# Substitutions in a minibinder against an NYN domain-containing protein

The target is an NYN domain-containing protein.

Target sequence: MNLSDIKTKSIGKNRYKIAIGTDYPNIEIGLKKSGWPIPFDYEVIENFAKQKGEIILSRIYGDWSYLRNSKMFLSQFDVELVDVPHVLVMGQRMKDTVDTKMAMDTGMMLYEYPEIDMVIMVSGDADFIPVIKTLKQFKSIKVIIIGERESMSDSYGGVADQTFFYQYIADMD

Starting binder sequence: SLKQEALIIFEELDPDLNDAGTPGVFAVLTITDDNGKIDHYPILAWEKTMDEAKQRAYNKNAAIFLELLENQ

Predicted starting complex, target first:
Amino acid sequence: MNLSDIKTKSIGKNRYKIAIGTDYPNIEIGLKKSGWPIPFDYEVIENFAKQKGEIILSRIYGDWSYLRNSKMFLSQFDVELVDVPHVLVMGQRMKDTVDTKMAMDTGMMLYEYPEIDMVIMVSGDADFIPVIKTLKQFKSIKVIIIGERESMSDSYGGVADQTFFYQYIADMD
Amino acid sequence: SLKQEALIIFEELDPDLNDAGTPGVFAVLTITDDNGKIDHYPILAWEKTMDEAKQRAYNKNAAIFLELLENQ
């Protein structure tokens, strides 16, 4: 295989109405394991989305009581920080319910904002596959997945319209 | 063995999205390896003309492609 084997295609401009949901614990854990800086740089996501159209809403989900420095850093951006406290067992932090809250909120946003025609989900967690299938039953919804390179599920193929690694998006310039 | 497939899709961008007001392209190199795994490599380029933006993005995607071939 050589350079002559690269095929090319052009598509014209599209301007989407975009909702963004970020599963912060998922992306942070992956970035820590990969040795990438934390907290993740939301500007990477924002700049990517702005290349695709107008951001109607953006939410980052996490247990912000444990993530005070990250909360302070992320509060500088035009984004909603949704607090999803861990379920405690015997006074210990035991269960993260971000994916449940994010999935429900994503479904409700299409009701609240019928103009949304693109959803960007920032998570590598395959548990969102049924959510993506449901969203695409709302006609003309484009779904983009952005996840951490080493932890991204291989199962998104054929379900999401596009899948990208956060690390590649961060370096795309 | 399966042949590695490579495709670049150029998405033309609105010039108003950058401060210089110049044409831009979002280019995605998609590579399917011998195992059927699909990878996507995005490049963003802005230039004086759309043809130049596409050429710059192509050159960056091609460099990634060649590096991947060297590492096989």

Nothing here is measured at the bench: the structures are predicted, and every effect is judged from the computed interface.

## Mutant 1: E12D

Binder E12, on strand 1, shares a backbone hydrogen bond with target I11. The computed verdict on E12D is inconsequential. D12 rests against target K13 and no longer makes that bond, while binder K37 gains a salt bridge to target D154. The gains may offset the losses. The starting design remains the parent, the best design so far.

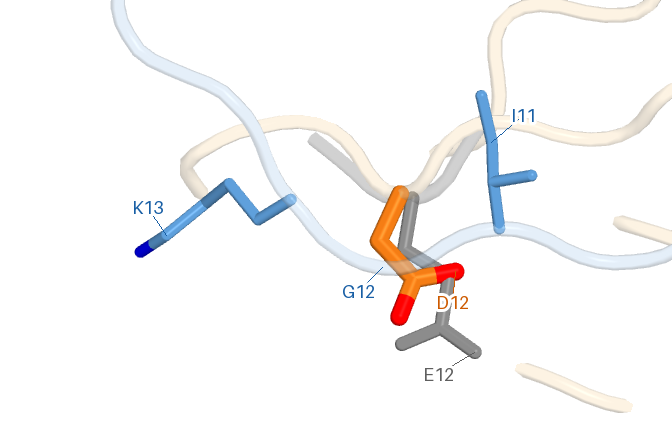
E12D beside target I11, G12 and K13, with the old side chain gray, the new one orange and target residues blue. The close-ups each come from a single predicted structure, whose polar contacts are dashed; the text follows the consensus of the predictions, so the two can differ.

## Mutant 2: K54Q

Binder K54 reaches from the helix to hydrogen-bond with target S10. For K54Q, predicted binding deteriorates sharply. The mutant cannot be placed reliably on the target, so its contacts are unknown. Glutamine can also donate hydrogen bonds, which suggests that lysine's charge or length matters beyond that one bond. K54 stays.

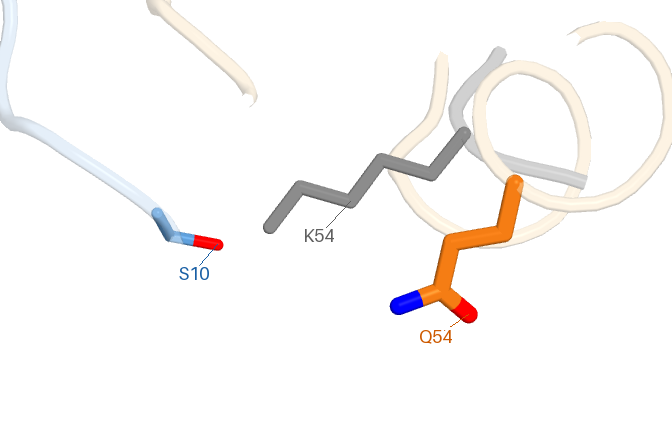
K54Q with target S10.

## Mutant 3: I9L

Binder I9, on strand 1, lies against target I11. I9L is expected to leave binding about unchanged. Leucine keeps that contact and also touches target K9, but exchanging one aliphatic shape for another seems to matter little here. The substitution is not carried forward.

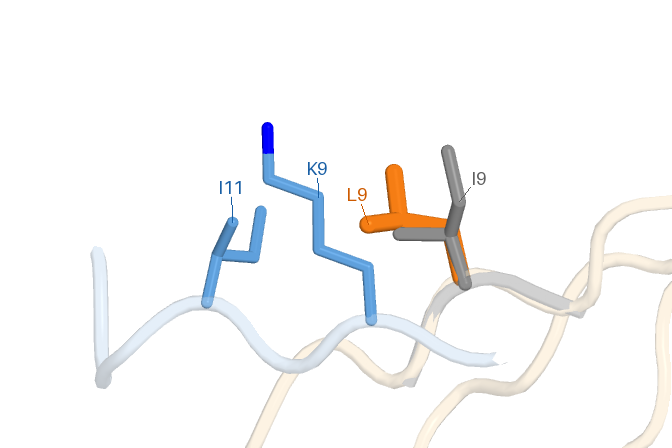
I9L next to target K9 and I11.

## Mutant 4: F10E

On strand 1, binder F10 contacts target T8 and S10, while its backbone pairs with target K9 and I11. Where F10E is made, modelled affinity falls steeply. No dependable bound arrangement emerges. Replacing a broad ring with a carboxylate probably removes packing that supports the paired strands and adds a charge that is costly to shield from water. The parent keeps F10.

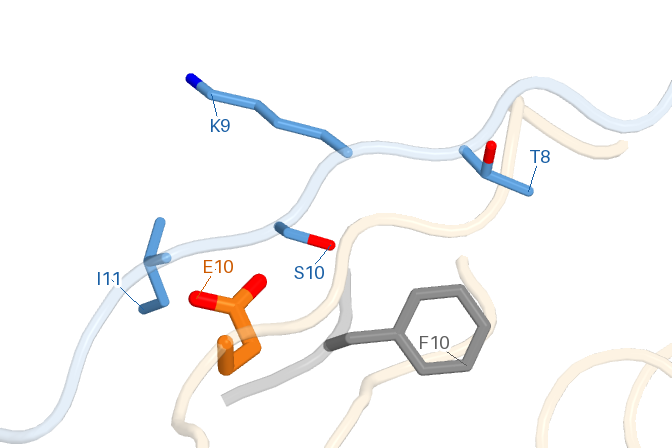
F10E, overlaid on the parent's pose, with target T8, K9, S10 and I11.

## Mutant 5: F65Y

Binder F65, on the helix, sits among target M1, N2, L3 and I6. For F65Y, the computed strength of binding persists. Tyrosine retains only the contact with target I6, so the ring's other contacts with the target's N-terminus may contribute little. The parent is unchanged.

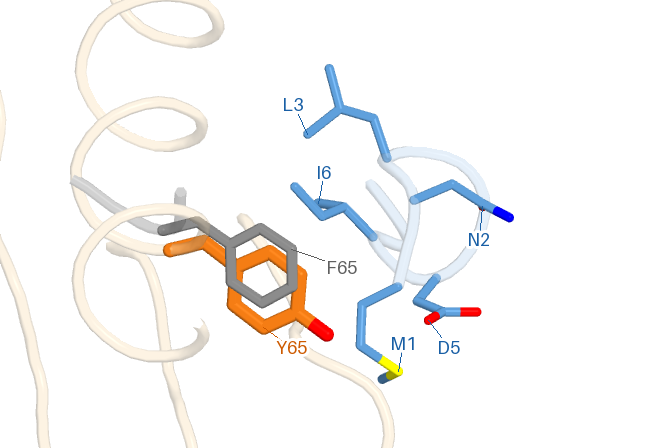
F65Y among target M1, N2, L3, D5 and I6.

## Mutant 6: K3I

Binder K3, in the loop before strand 1, only grazes target M1. Compared with the parent, K3I has higher predicted affinity. I3 now packs against target M1, and a branched hydrocarbon is plausibly a better neighbor for methionine than a flexible, charged lysine. K3I is carried forward.

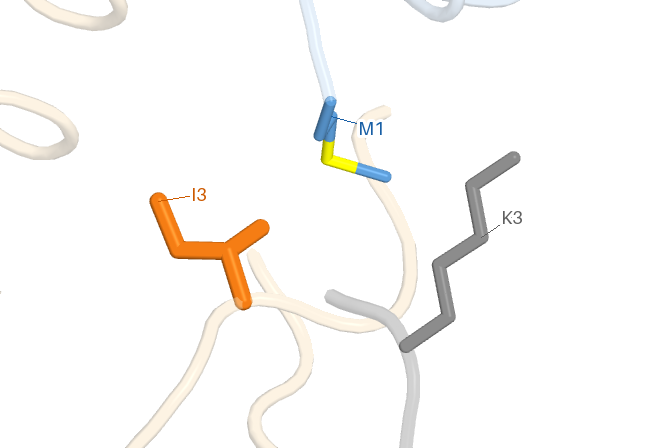
K3I and target M1, with the old binder overlaid on the new pose.

## Mutant 7: I3A

The binder's new loop residue, I3, leans on target M1. The computed verdict on I3A is detrimental. Alanine still contacts that methionine, but offers only a methyl group. Together with the lysine result, this suggests that the position benefits from both bulk and nonpolar character. I3 stays.

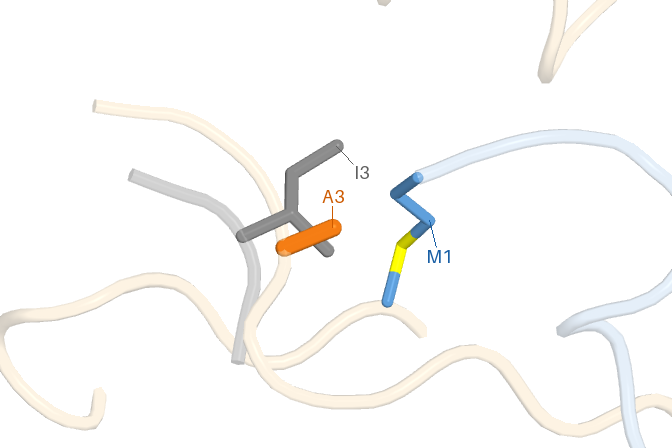
I3A beside target M1.

## Mutant 8: L44V

Binder L44, on strand 3, touches target Q51 and M172 and forms a backbone hydrogen bond with the latter. For L44V, binding is predicted to stay much the same. Valine preserves all of these interactions, although binder F26 loses touch with target M172. A shorter hydrophobic side chain appears sufficient. The parent retains L44.

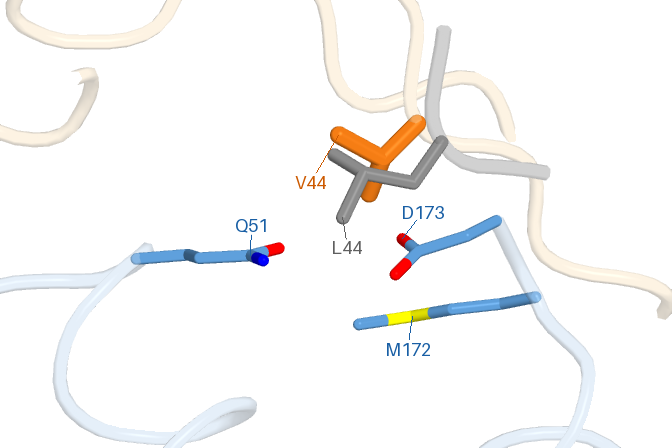
L44V with target Q51, M172 and D173.

## Mutant 9: I43A

Binder I43, on strand 3, makes only marginal contact with target M172. I43A is expected to strengthen binding. Alanine is just as peripheral, and the differences appear elsewhere. Binder H40 gains a backbone hydrogen bond with target T163, binder D39 meets target F165, and binder E11 bonds to the backbone of target N14. The salt bridge between binder D14 and target R15 disappears.

Removing bulk may let strand 3 settle more favorably along the target's strand. I43A joins K3I in the parent.

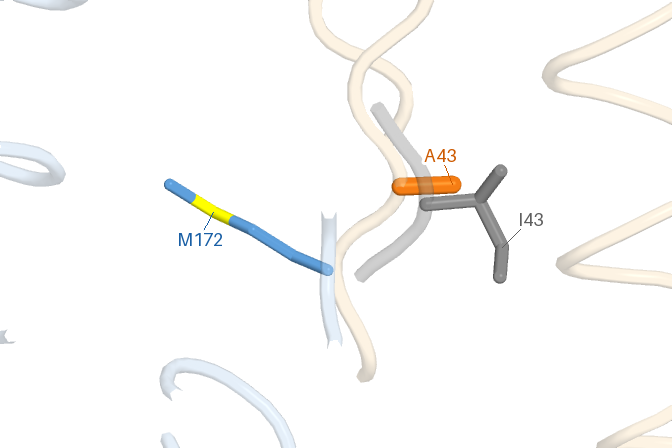
I43A near target M172.

## Mutant 10: H40K

Binder H40, on strand 3, now contacts target Q162, T163 and F164. Both its backbone and its side chain hydrogen-bond to the backbone of target T163. Where H40K is made, predicted affinity drops a long way.

Lysine keeps only the contact with target F164. Nearby, binder K37 loses its salt bridge to target D154, and binder Y41 leaves target F165. Histidine's compact polar ring probably holds a bonding geometry that a long, flexible chain cannot reproduce. H40 stays.

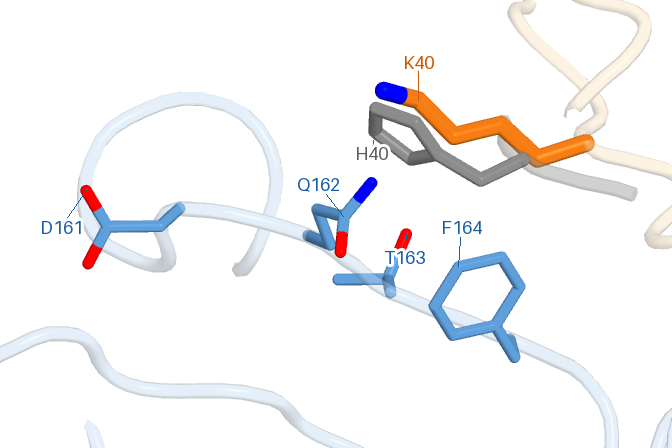
H40K alongside target D161, Q162, T163 and F164.

## Mutant 11: W46Y

Binder W46, on strand 3, just brushes target Q51. For W46Y, the modelled strength of binding holds steady. Tyrosine forms a hydrogen bond to that glutamine, but the bond may do little more than replace bonds to water. The substitution is not kept.

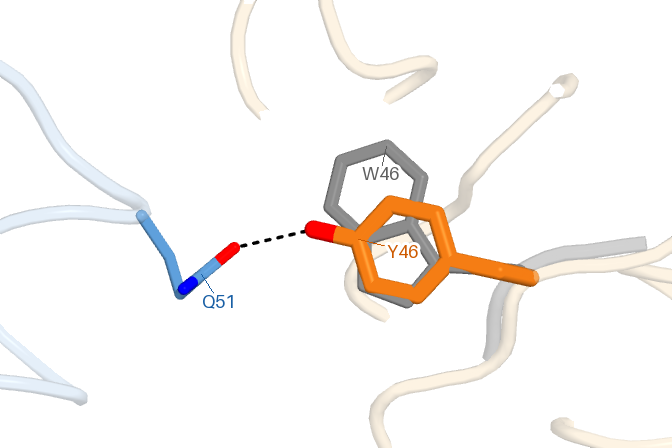
W46Y with target Q51.

## Mutant 12: F10Y

Binder F10 lies over target T8 and S10 and pairs through its backbone with target K9 and I11. Against the parent, F10Y has similar predicted affinity. Tyrosine reproduces these contacts. Unlike glutamate, it preserves the aromatic ring, which is probably why its polar group is tolerated. The parent keeps F10.

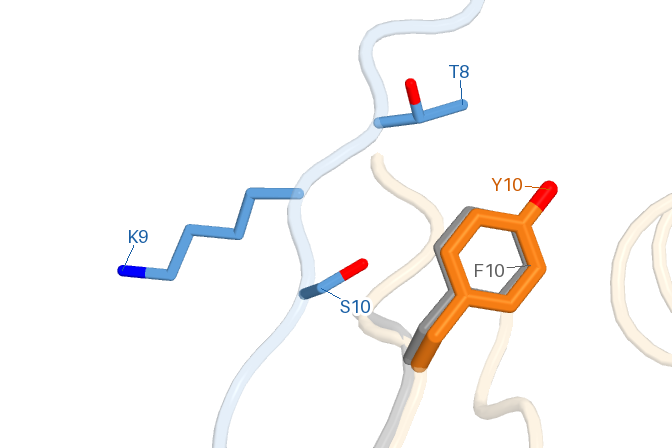
F10Y beside target T8, K9 and S10.

## Mutant 13: W46Q

Binder W46 is again the site, with its glancing approach to target Q51. The computed effect of W46Q is negligible. Glutamine makes no lasting contact with the target. Since tryptophan, tyrosine and glutamine fare alike, this position likely contributes little to the interface. W46 remains.

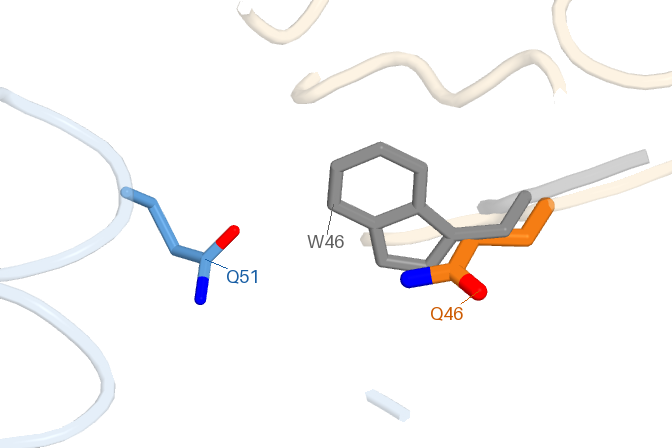
W46Q near target Q51.

## Mutant 14: I9E

In the current parent, binder I9 touches target K9 and I11. For I9E, predicted binding improves. Glutamate packs against the same residues, while binder E11 loses its salt bridge to target K52 and binder K54 its hydrogen bond to target S10.

The contacts do not explain the gain. A negative charge may suit this lysine-rich stretch of the target in a way that isoleucine and leucine cannot, though no salt bridge from E9 appears. I9E is carried forward with K3I and I43A.

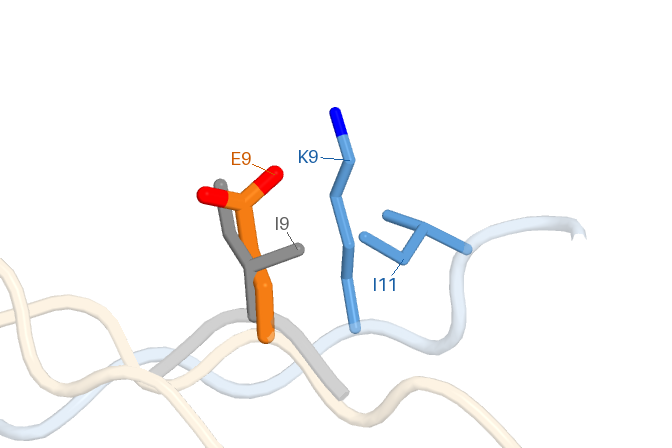
I9E next to target K9 and I11.

## Mutant 15: D39I

Binder D39, on strand 3, rests on target F165. The prediction is that D39I strengthens binding. Isoleucine has the same partner, and binder H40 gives up its packing against target T163 while keeping the hydrogen bonds. A nonpolar side chain likely suits the phenyl ring better than a carboxylate does, and beta-branched residues also favor strands. D39I enters the parent.

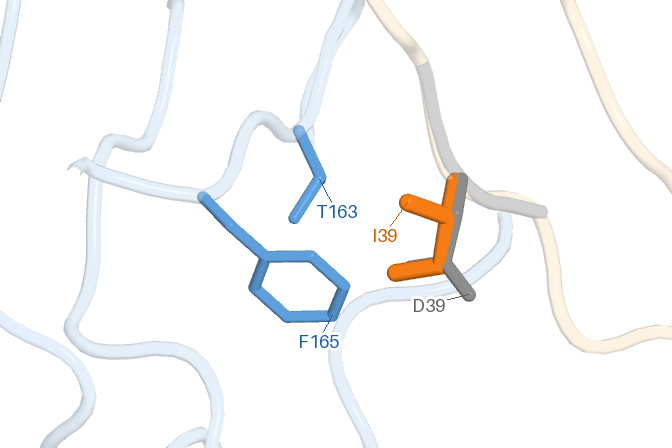
D39I with target T163 and F165.

## Mutant 16: H40I

Binder H40 sits against target Q162 and F164 and still bonds to the backbone of target T163 through both its main chain and its ring. Where H40I is made, computed affinity plunges.

Like lysine, isoleucine touches only target F164. Distant contacts also shift: binder E11 leaves target I11 and N14 and regains its salt bridge to target K52. With charged and hydrophobic replacements faring so poorly, histidine's shape and hydrogen bonding seem to be what counts. H40 stays.

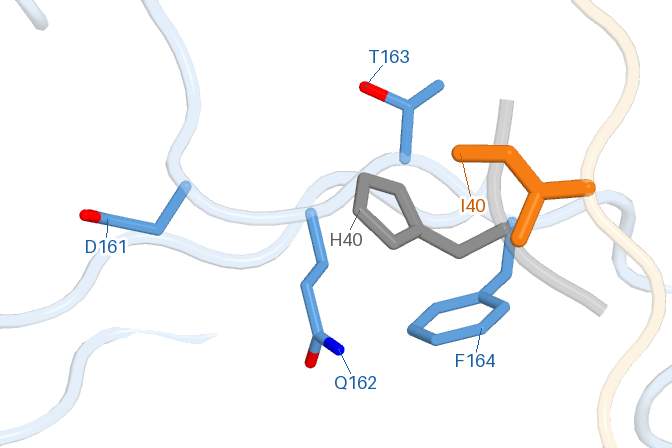
H40I alongside target D161, Q162, T163 and F164.

## Mutant 17: L69I

Binder L69, near the end of the helix, contacts target M1. For L69I, the expected strength of binding persists. Isoleucine makes the same contact, and the flexible methionine probably accommodates either isomer. The parent retains L69.

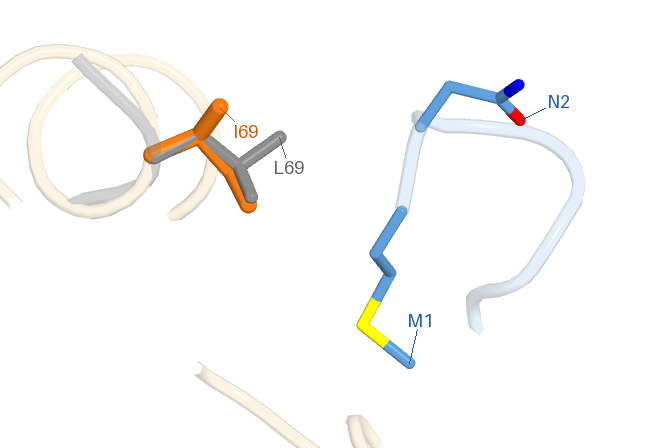
L69I near target M1 and N2.

## Mutant 18: F10Y

With I9E and D39I in place, binder F10 packs against target T8 and keeps its backbone bonds to target K9 and I11. Relative to this parent, F10Y has similar modelled affinity. Tyrosine retains those contacts. Binder K54 regains its bond to target S10, while binder L7 loses contact with target T8. Either ring again appears adequate, and the substitution is not kept.

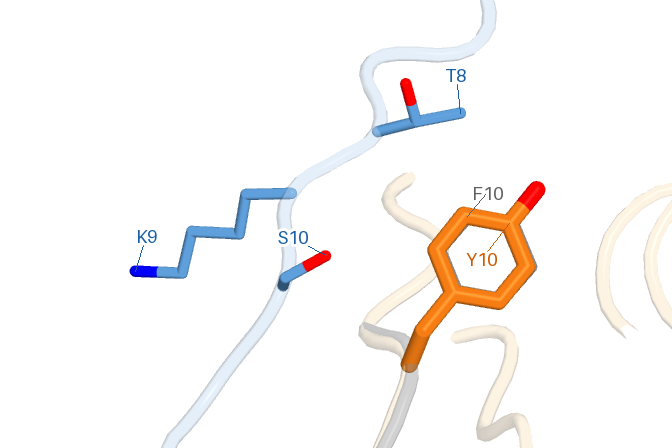
F10Y with target T8, K9 and S10.

## The final design

The best design is mutant 15, which carries K3I, I9E, D39I and I43A. It is predicted to bind far better than the starting design, and its interface is modelled with confidence.

Final binder sequence: SLIQEALIEFEELDPDLNDAGTPGVFAVLTITDDNGKIIHYPALAWEKTMDEAKQRAYNKNAAIFLELLENQ

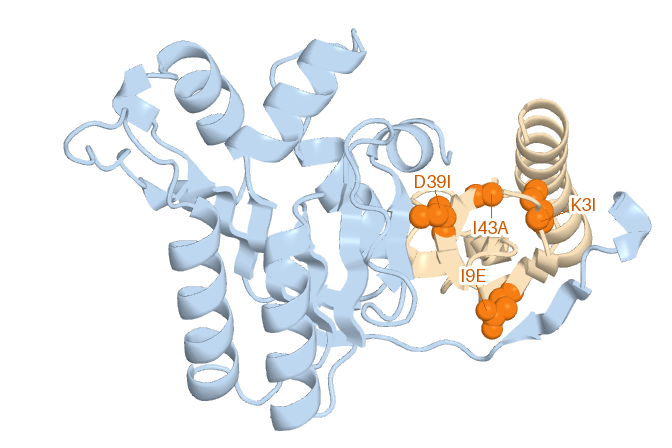
The whole final complex, with the target pale blue, the binder pale orange and the side chains that differ from the start as orange spheres.

## What this target wants from a binder

The predictions favor backbone pairing with both ends of the target chain. Near the N-terminus, binder A6, I8 and F10 pair with target K7, K9 and I11. Binder position 10 does well with phenylalanine or tyrosine, and position 9 prefers glutamate to the aliphatic residues tried. Binder I3, F65, L66 and L69 give target M1, L3 and I6 a nonpolar surface, with isoleucine favored over alanine or lysine at position 3.

Near the target's C-terminus, the predictions favor histidine at binder position 40, bonded to the backbone of target T163. Around it, they favor a hydrophobic residue at position 39 against target F165 and a small one at position 43. Binder Y41 and P42 cover the patch formed by target F164, F165, Y168, I169 and M172, though neither is varied here. Binder position 44 pairs with target M172 as either leucine or valine.

The substitutions to avoid most are F10E, H40K, H40I and K54Q, each with a large predicted cost. Lysine is favored at binder position 54 even though its bond to target S10 is absent from the final model. The replacements tried at binder positions 12, 44, 46, 65 and 69 make little predicted difference, even when they add a contact.